Scientist: The target is a DUF4347 domain-containing protein from Blastopirellula, and the binder is a small three-helix protein.
Target sequence: MSYGQMILLTAADPWDLERLEAHLCADCEAEPEIGMLISSSPEGARFLELQWEDWAIAVVYESGDIVRQESAEIAQSFAEFREDQERIANCSQRIIVMASDDPEMEHFHDFALLIESLEKLPGAVLFDPENETFS
Starting binder sequence: MPPDPREIKRLALFARYLYQDFRKYVRNGDDPEKAASLRERLVEALAYLEEYRDDPVFSPDEKRAFEEMLAFVRR

Folding the sequences together gives this model.
């Protein structure tokens, strides 16, 4: 059981990992047992990590032309009848939430609390790429 | 007394992850006990959510996803 979520940030206001960390520190009700900090992958990509003893969530911020191109494809394929299709199509910044495996769903509540906090970001549109479903 | 909208949304999200895994185990066919366990949990979640299928807390996309899950489980 792997949880994942894309959050398209359709408002113009720019974000970054430091700003996301500050928002989650102030708003997120999930309480990681070890903590929350900005880390780097072995390839050097930066992400925000929420760490429990046996489980973790990575929060990745992405922006730029590749994000806009993929947002346009998502809008064309899955937002055809949504009122906000054009706003989605023009989105150039997003958050990717990826969690480590949770086969007994022991951490689902922690994941849900994080998503609820990210949902409050201005212009947030939640999209599940695996199920191809908006929320 | 209406239920907390946050709890309803969380259960809907929970059901979607159960559904996702259930479909994978059904497709693979290599762990029928896990598939049966996932189905049982999914059916329980959907039964609770059915009372709220037209609740305004759900977006049109979420309602469509709920109907898809119901159809899959019933077939």
């Amino acid at each position: 059981m792997s949880y994942g979520q894309m959050i398209l940030l359709t408002a113009a206001d720019p974000w970054d990992l430091e700003r996301l960390e500050a928002h989650l520190c102030a708003d997120c009700e999930a309480e990681p047992e070890i903590g929350m900090l900005i880390s780097s992958s072995p390839e050097g990509a930066r992400f925000l990590e929420l760490q429990w003893e046996d489980w973790a969530i990575a929060v990745v911020y992405e922006s730029g032309d590749i994000v806009r191109q993929e947002s346009a494809e998502i809008a064309q394929s899955f937002a055809e009848f949504r009122e906000d299709q054009e706003r989605i199509a023009n989105c150039s910044q997003r958050i990717i939430v990826m969690a480590s495996d949770d086969p007994e769903m022991e951490h689902f509540h922690d994941f849900a609390l994080l998503i609820e906090s990210l949902e409050k970001l201005p212009g947030a549109v939640l999209f599940d790429p695996e199920n191809e479903t908006f929320s | 007394m209406p239920p907390d909208p946050r709890e309803i949304k969380r259960l809907a999200l929970f059901a979607r992850y159960l559904y996702q895994d259930f479909r994978k185990y059904v497709r693979n066919g290599d762990d029928p006990e896990k598939a049966a366990s996932l189905r049982e949990r999914l059916v329980e979640a959907l039964a609770y959510l059915e009372e709220y299928r037209d609740d305004p807390v759900f977006s049109p996309d979420e309602k469509r996803a709920f109907e898809e899950m119901l159809a899959f489980v019933r077939r």
Structures and outcomes alike are computed, not measured: every effect on binding discussed here comes from a structure prediction model's scoring of the interface. The first mutant carries Leu13→Pro, in the binder's first helix. How does it fare?

Colleague: It is predicted to be very damaging, so the starting design remains the best design so far. Leu13 lies against the target's Phe108, a greasy contact between two nonpolar side chains. With Pro13, the model no longer places the binder on the target with any confidence. Proline disrupts the middle of a helix, so the likely problem is the helix itself, which also carries many of the other contacts.

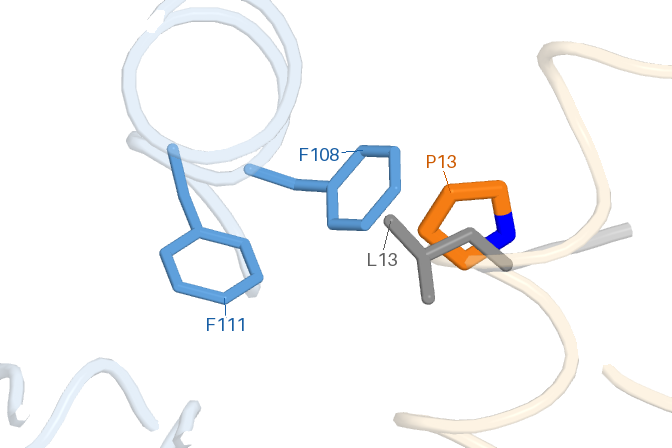
Leu13→Pro, with the old side chain gray, the new one orange and the target's Phe108 and Phe111 blue, the mutant laid onto the earlier design's pose. Each close-up shows one of several predicted models, with close polar atoms joined by dashes; a bond that most other predictions lack is treated as absent in the text.

Scientist: Next is Lys9→Gln, also in the first helix. What happens when that positive charge is replaced by a neutral, polar side chain?

Colleague: A large predicted loss; the substitution is dropped. The contacts don't explain it. Lys9 has no lasting contact with the target in the starting design, yet the Gln9 mutant has no reliable predicted placement. All this shows is that a residue can matter to the prediction without visibly touching the target.

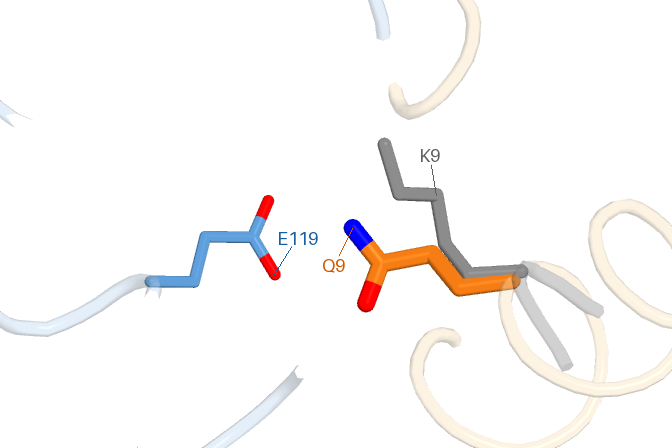
Lys9→Gln, the mutant laid onto the earlier design's pose, with the target's Glu119 drawn.

Scientist: Phe14→Ala trims a large aromatic side chain in the first helix to a small one. Better or worse?

Colleague: This mutant scores far above the starting design and becomes the best design so far. Phe14 lies against the target's Met105 and Phe108. Ala14 keeps only the contact with Phe108, while the binder's Tyr17, one helical turn along, now also reaches the target's Met1. Perhaps the smaller side chain relieves crowding and lets its neighbours settle, so losing a contact need not mean weaker predicted binding.

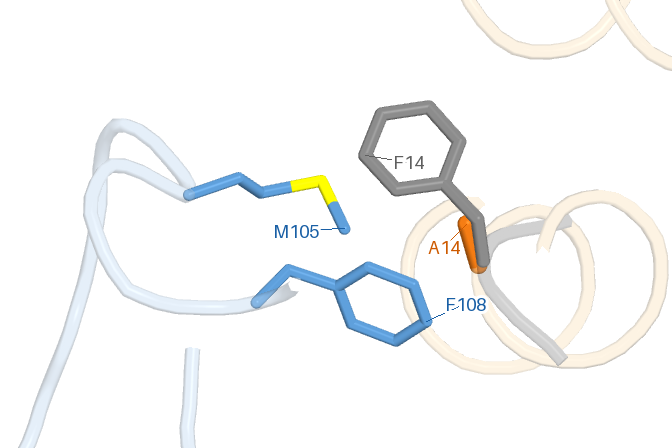
Phe14→Ala beside the target's Met105 and Phe108.

Scientist: With Ala14 in place, consider Asp21→Gln, further along the same helix.

Colleague: It is expected to be a much weaker binder, and Asp21 stays. Asp21 sits against the target's Met1, and with Gln21 the predicted complex loses its definition. Gln is similar in character but one carbon longer, and it has no charge. Met1 begins the target chain, where a free amino group is normally positive, so a negative side chain may be what suits this spot.

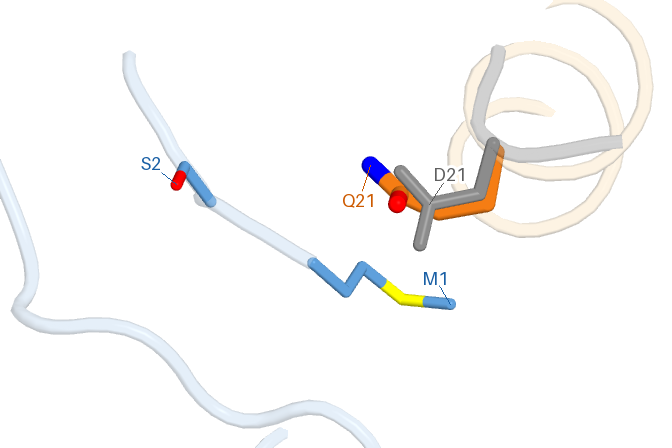
Asp21→Gln, the mutant laid onto the earlier design's pose, with the target's Met1 and Ser2 drawn.

Scientist: What about Tyr17→Trp, one aromatic residue for another?

Colleague: Binding is predicted to weaken severely, so Tyr17 is kept. In the best design so far, Tyr17 touches the target's Met1, Tyr3, Phe108 and Phe111, and its side chain hydrogen-bonds to the backbone of Gly4. The Trp17 mutant gives no trustworthy pose. Trp is aromatic too, but it is bulkier and lacks tyrosine's hydroxyl; either difference could be the cause.

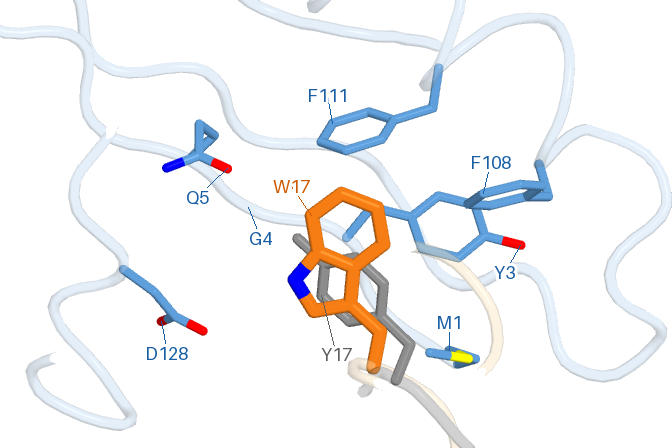
Tyr17→Trp, with the target's Met1, Tyr3, Gly4, Gln5, Phe108, Phe111 and Asp128 drawn.

Scientist: Now a double mutant in the second helix: Lys34→Tyr with Arg41→Ile. Both remove a positive charge.

Colleague: Together they bring a large predicted loss, and neither is kept. Lys34 forms a salt bridge with the target's Glu104, whereas Tyr34 only grazes Pro103. Arg41 lies against Met105, and Ile41 finds no stable partner. Elsewhere, the binder's Arg6 loses its salt bridge with Glu29, and contacts from Tyr17 and Gln20 go as well. Losing positive charge near acidic residues is a plausible reason, but the pair can't be separated here.

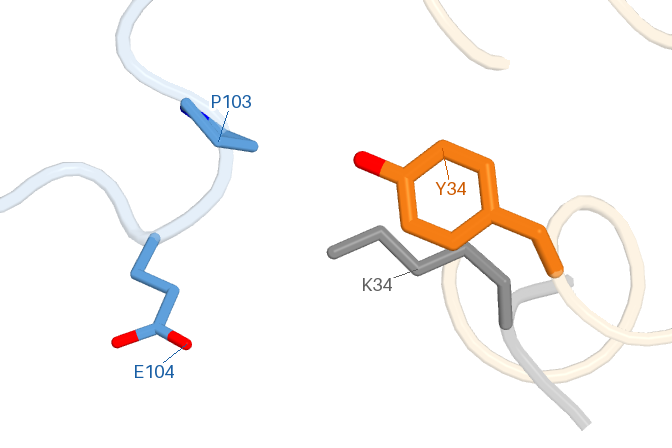
Lys34→Tyr near the target's Pro103 and Glu104.

Scientist: Another pair, in the first helix: Tyr17→Ile with Asp21→Met. Both new side chains are nonpolar.

Colleague: The pair is predicted to be highly damaging, and the best design so far is unchanged. No dependable placement on the target survives. Ile17 has neither an aromatic ring nor a hydroxyl to replace what Tyr17 offers, and Met21 lacks the charge of Asp21. Either change could be responsible, or both.

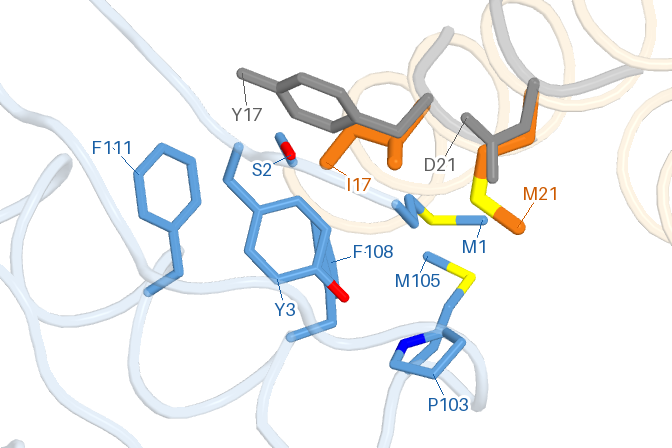
Tyr17→Ile and Asp21→Met, the mutant laid onto the earlier design's pose, with the target's Met1, Ser2, Tyr3, Pro103, Met105, Phe108 and Phe111 drawn.

Scientist: Then take position 17 alone, with Tyr17→Val.

Colleague: That mutant scores far below the best design so far. Here the model moves the binder: Val17 now lies against Phe47, Val60 and Met98, a different patch of the target. Val is small and nonpolar, so it can still find greasy company, but it can't reproduce tyrosine's ring and hydroxyl. Presumably that leaves too little to hold the original site.

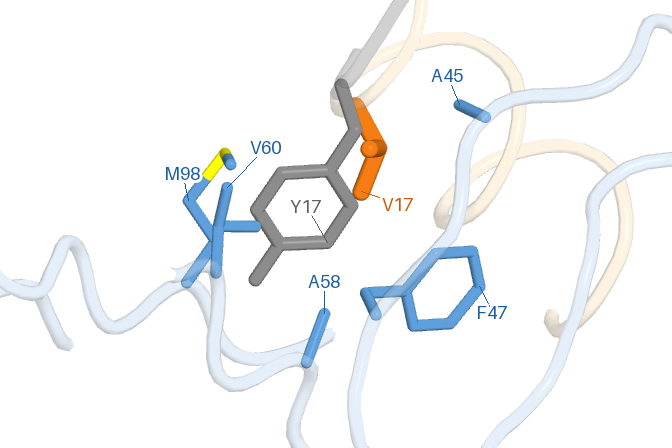
Tyr17→Val, the old binder laid onto the new pose, with the target's Ala45, Phe47, Ala58, Val60 and Met98 drawn.

Scientist: Arg16→His is next door. What becomes of that mutant?

Colleague: A plain predicted loss, so Arg16 remains. Arg16 hydrogen-bonds to the target's Ser135. In the mutant the binder again shifts to another pose, where His16 touches Pro42 and hydrogen-bonds to Glu43. His is shorter than Arg and usually less charged, which may make it a poor stand-in at the original site.

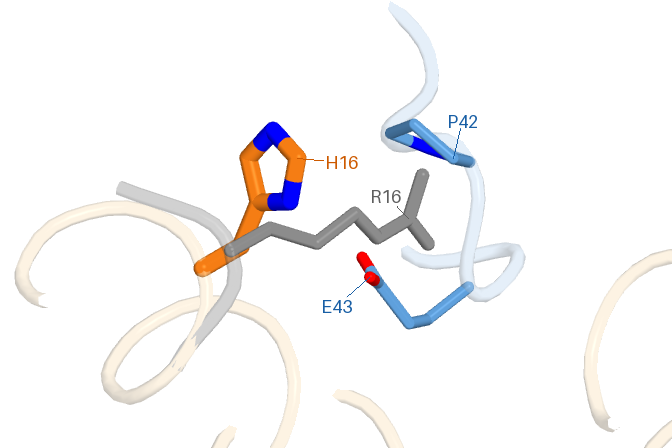
Arg16→His, the old binder laid onto the new pose, with the target's Pro42 and Glu43 drawn.

Scientist: Consider Tyr17→Arg together with Lys34→Glu. One adds a positive charge, and the other turns a positive charge negative.

Colleague: Predicted binding is much weaker, and neither substitution is carried forward. The model can't settle on a pose. Arg17 would put a charge where Tyr17 meets mostly nonpolar residues, and Glu34 would replace Glu104's salt-bridge partner with a like charge. Both look unfavourable, though the double mutant can't apportion the blame.

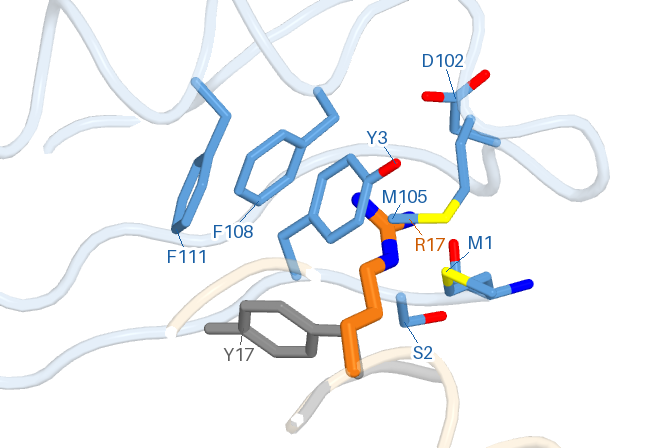
Tyr17→Arg, the mutant laid onto the earlier design's pose, with the target's Met1, Ser2, Tyr3, Asp102, Met105, Phe108 and Phe111 drawn.

Scientist: Another pair: Asp21→Gly in the first helix and Ser59→Ile in the loop before the third.

Colleague: This one scores below the best design so far, clearly though not drastically. Gly21 gives up the contact with Met1. Ile59 does gain ground, touching Phe134 and Ser135 where Ser59 had only brushed Ser135. Asp61 of the binder trades its salt bridge with Arg82 for a hydrogen bond to the backbone of Phe134, and Gln20 loses its bond to Asn131. The new loop contacts evidently don't make up for the rest, and losing the acid at 21 may be part of the cost.

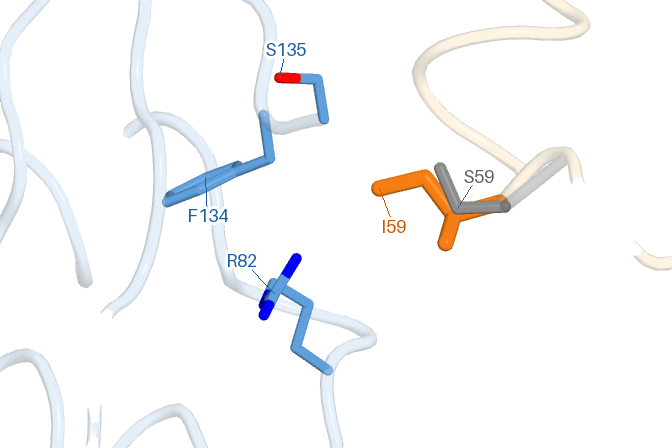
Ser59→Ile near the target's Arg82, Phe134 and Ser135.

Scientist: Asp21→Lys reverses the charge at that position. What does it do by itself?

Colleague: It is predicted to weaken binding greatly, and Asp21 stays. The mutant has no convincing pose against the target. A positive side chain beside the start of the target chain fits the earlier inference: this spot seems to want a negative one.

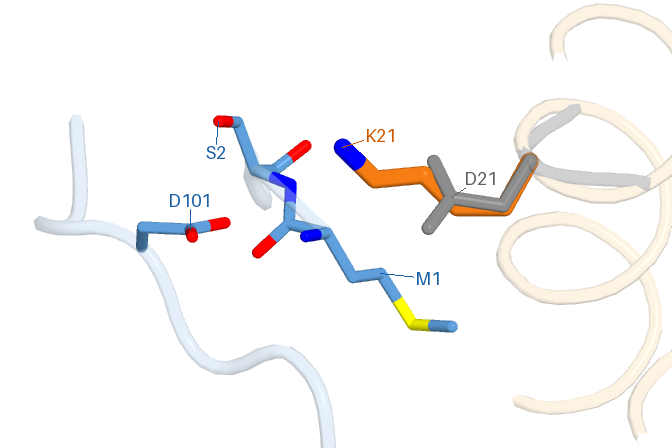
Asp21→Lys, the mutant laid onto the earlier design's pose, with the target's Met1, Ser2 and Asp101 drawn.

Scientist: Arg41→Gln tests the second helix without touching Lys34. Does the position matter alone?

Colleague: It appears to: the mutant is expected to be a weaker binder, by a plain margin, and is set aside. Gln41 loses the contact with the target's Met105, and the Arg6 salt bridge with Glu29 disappears too. Gln is shorter and uncharged, so it may simply not reach as far.

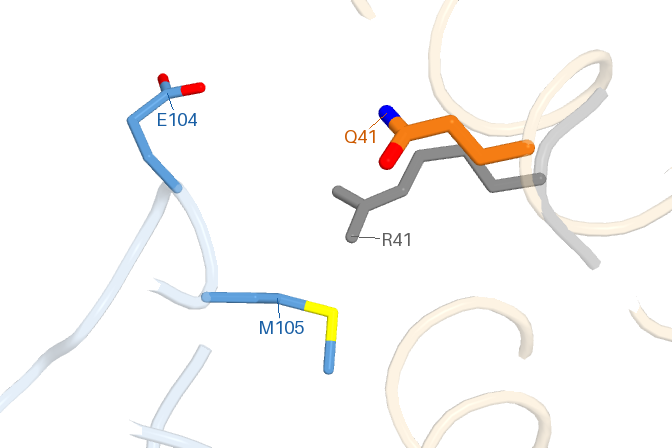
Arg41→Gln near the target's Glu104 and Met105.

Scientist: Arg75→Gln changes the binder's very last residue.

Colleague: It is predicted to be tolerated, with essentially no change, and the best design so far stands. Neither Arg75 nor Gln75 has a steady contact with the target, which fits the flat result.

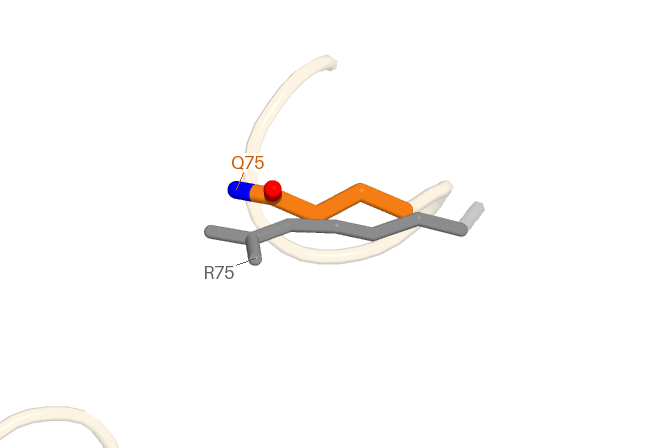
Arg75→Gln at the end of the binder, with no target residue close enough to be drawn.

Scientist: In the third helix, Ala65→Gln swaps a small side chain for a longer, polar one.

Colleague: A predicted gain, and the mutant becomes the best design so far. Gln65 itself makes only light contact with the target's Asn131 and Thr133, where Ala65 brushed Thr133 alone. Nearby, Ser59 and Asp61 both hydrogen-bond to the backbone of Phe134, and Asp61 also meets Thr133 while giving up its salt bridge with Arg82. A polar side chain plausibly suits this polar edge.

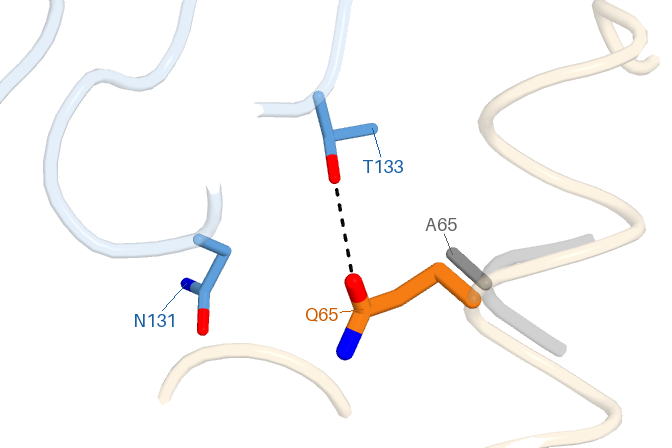
Ala65→Gln near the target's Asn131 and Thr133.

Scientist: With Gln65 included, try Lys34→Arg together with Phe58→Leu.

Colleague: The pair is predicted to be advantageous, by a plain margin, and both substitutions are kept. Arg34 retains the salt bridge with Glu104 and adds contact with Pro103, including a hydrogen bond to its backbone. Arg keeps lysine's charge and offers more hydrogen-bonding groups, a likely benefit. Position 58 has no steady target contact before or after, but its share of the gain remains unknown.

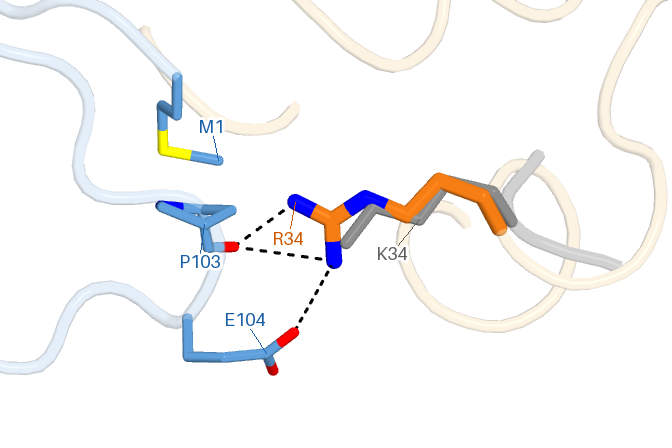
Lys34→Arg, with the target's Met1, Pro103 and Glu104 drawn.

Scientist: So which design finishes as the overall best?

Colleague: That last mutant, carrying Phe14→Ala, Ala65→Gln, Lys34→Arg and Phe58→Leu. It is predicted to bind far better than the starting design, though whether it really binds is unknown.
Final binder sequence: MPPDPREIKRLALAARYLYQDFRKYVRNGDDPERAASLRERLVEALAYLEEYRDDPVLSPDEKRQFEEMLAFVRR

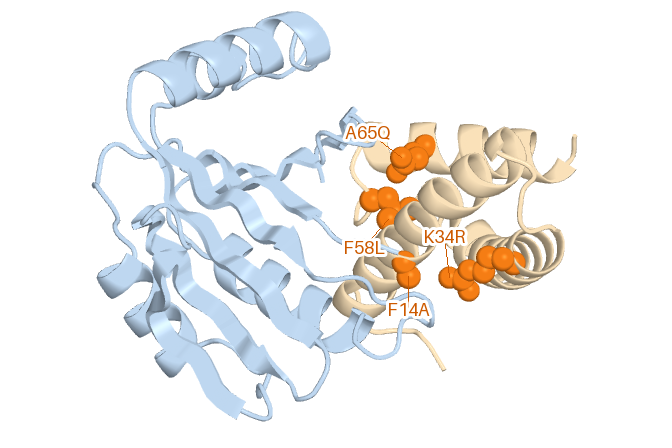
The whole final complex, with the target pale blue, the binder pale orange and the side chains that differ from the start shown as orange spheres.

Scientist: What does this target want from a binder, then?

Colleague: The predictions favor a first helix that lays nonpolar side chains along Phe108 and Phe111. Leu13 serves there, and proline should be avoided. Position 14 does better small. Tyr17 is the centrepiece: it combines an aromatic ring with a hydroxyl that reaches Gly4's backbone, and every replacement tried, alone or in a pair, is predicted to do much worse.

Around that core, charge matters. Position 21, by Met1, favors Asp; neutral and positive replacements all score lower, although two of them came with other changes. Arg16 is preferred over His, and in the final model it pairs with Asp128. In the second helix, position 34 favors a positive side chain facing Glu104, probably Arg, though every test there was paired. Arg41 is worth keeping beside Met105.

At the third helix, polar side chains such as Ser59, Asp61 and Gln65 suit the strand edge around Thr133 and Phe134. Lys9 is best left alone, for reasons the contacts don't reveal, while position 75 seems free to vary.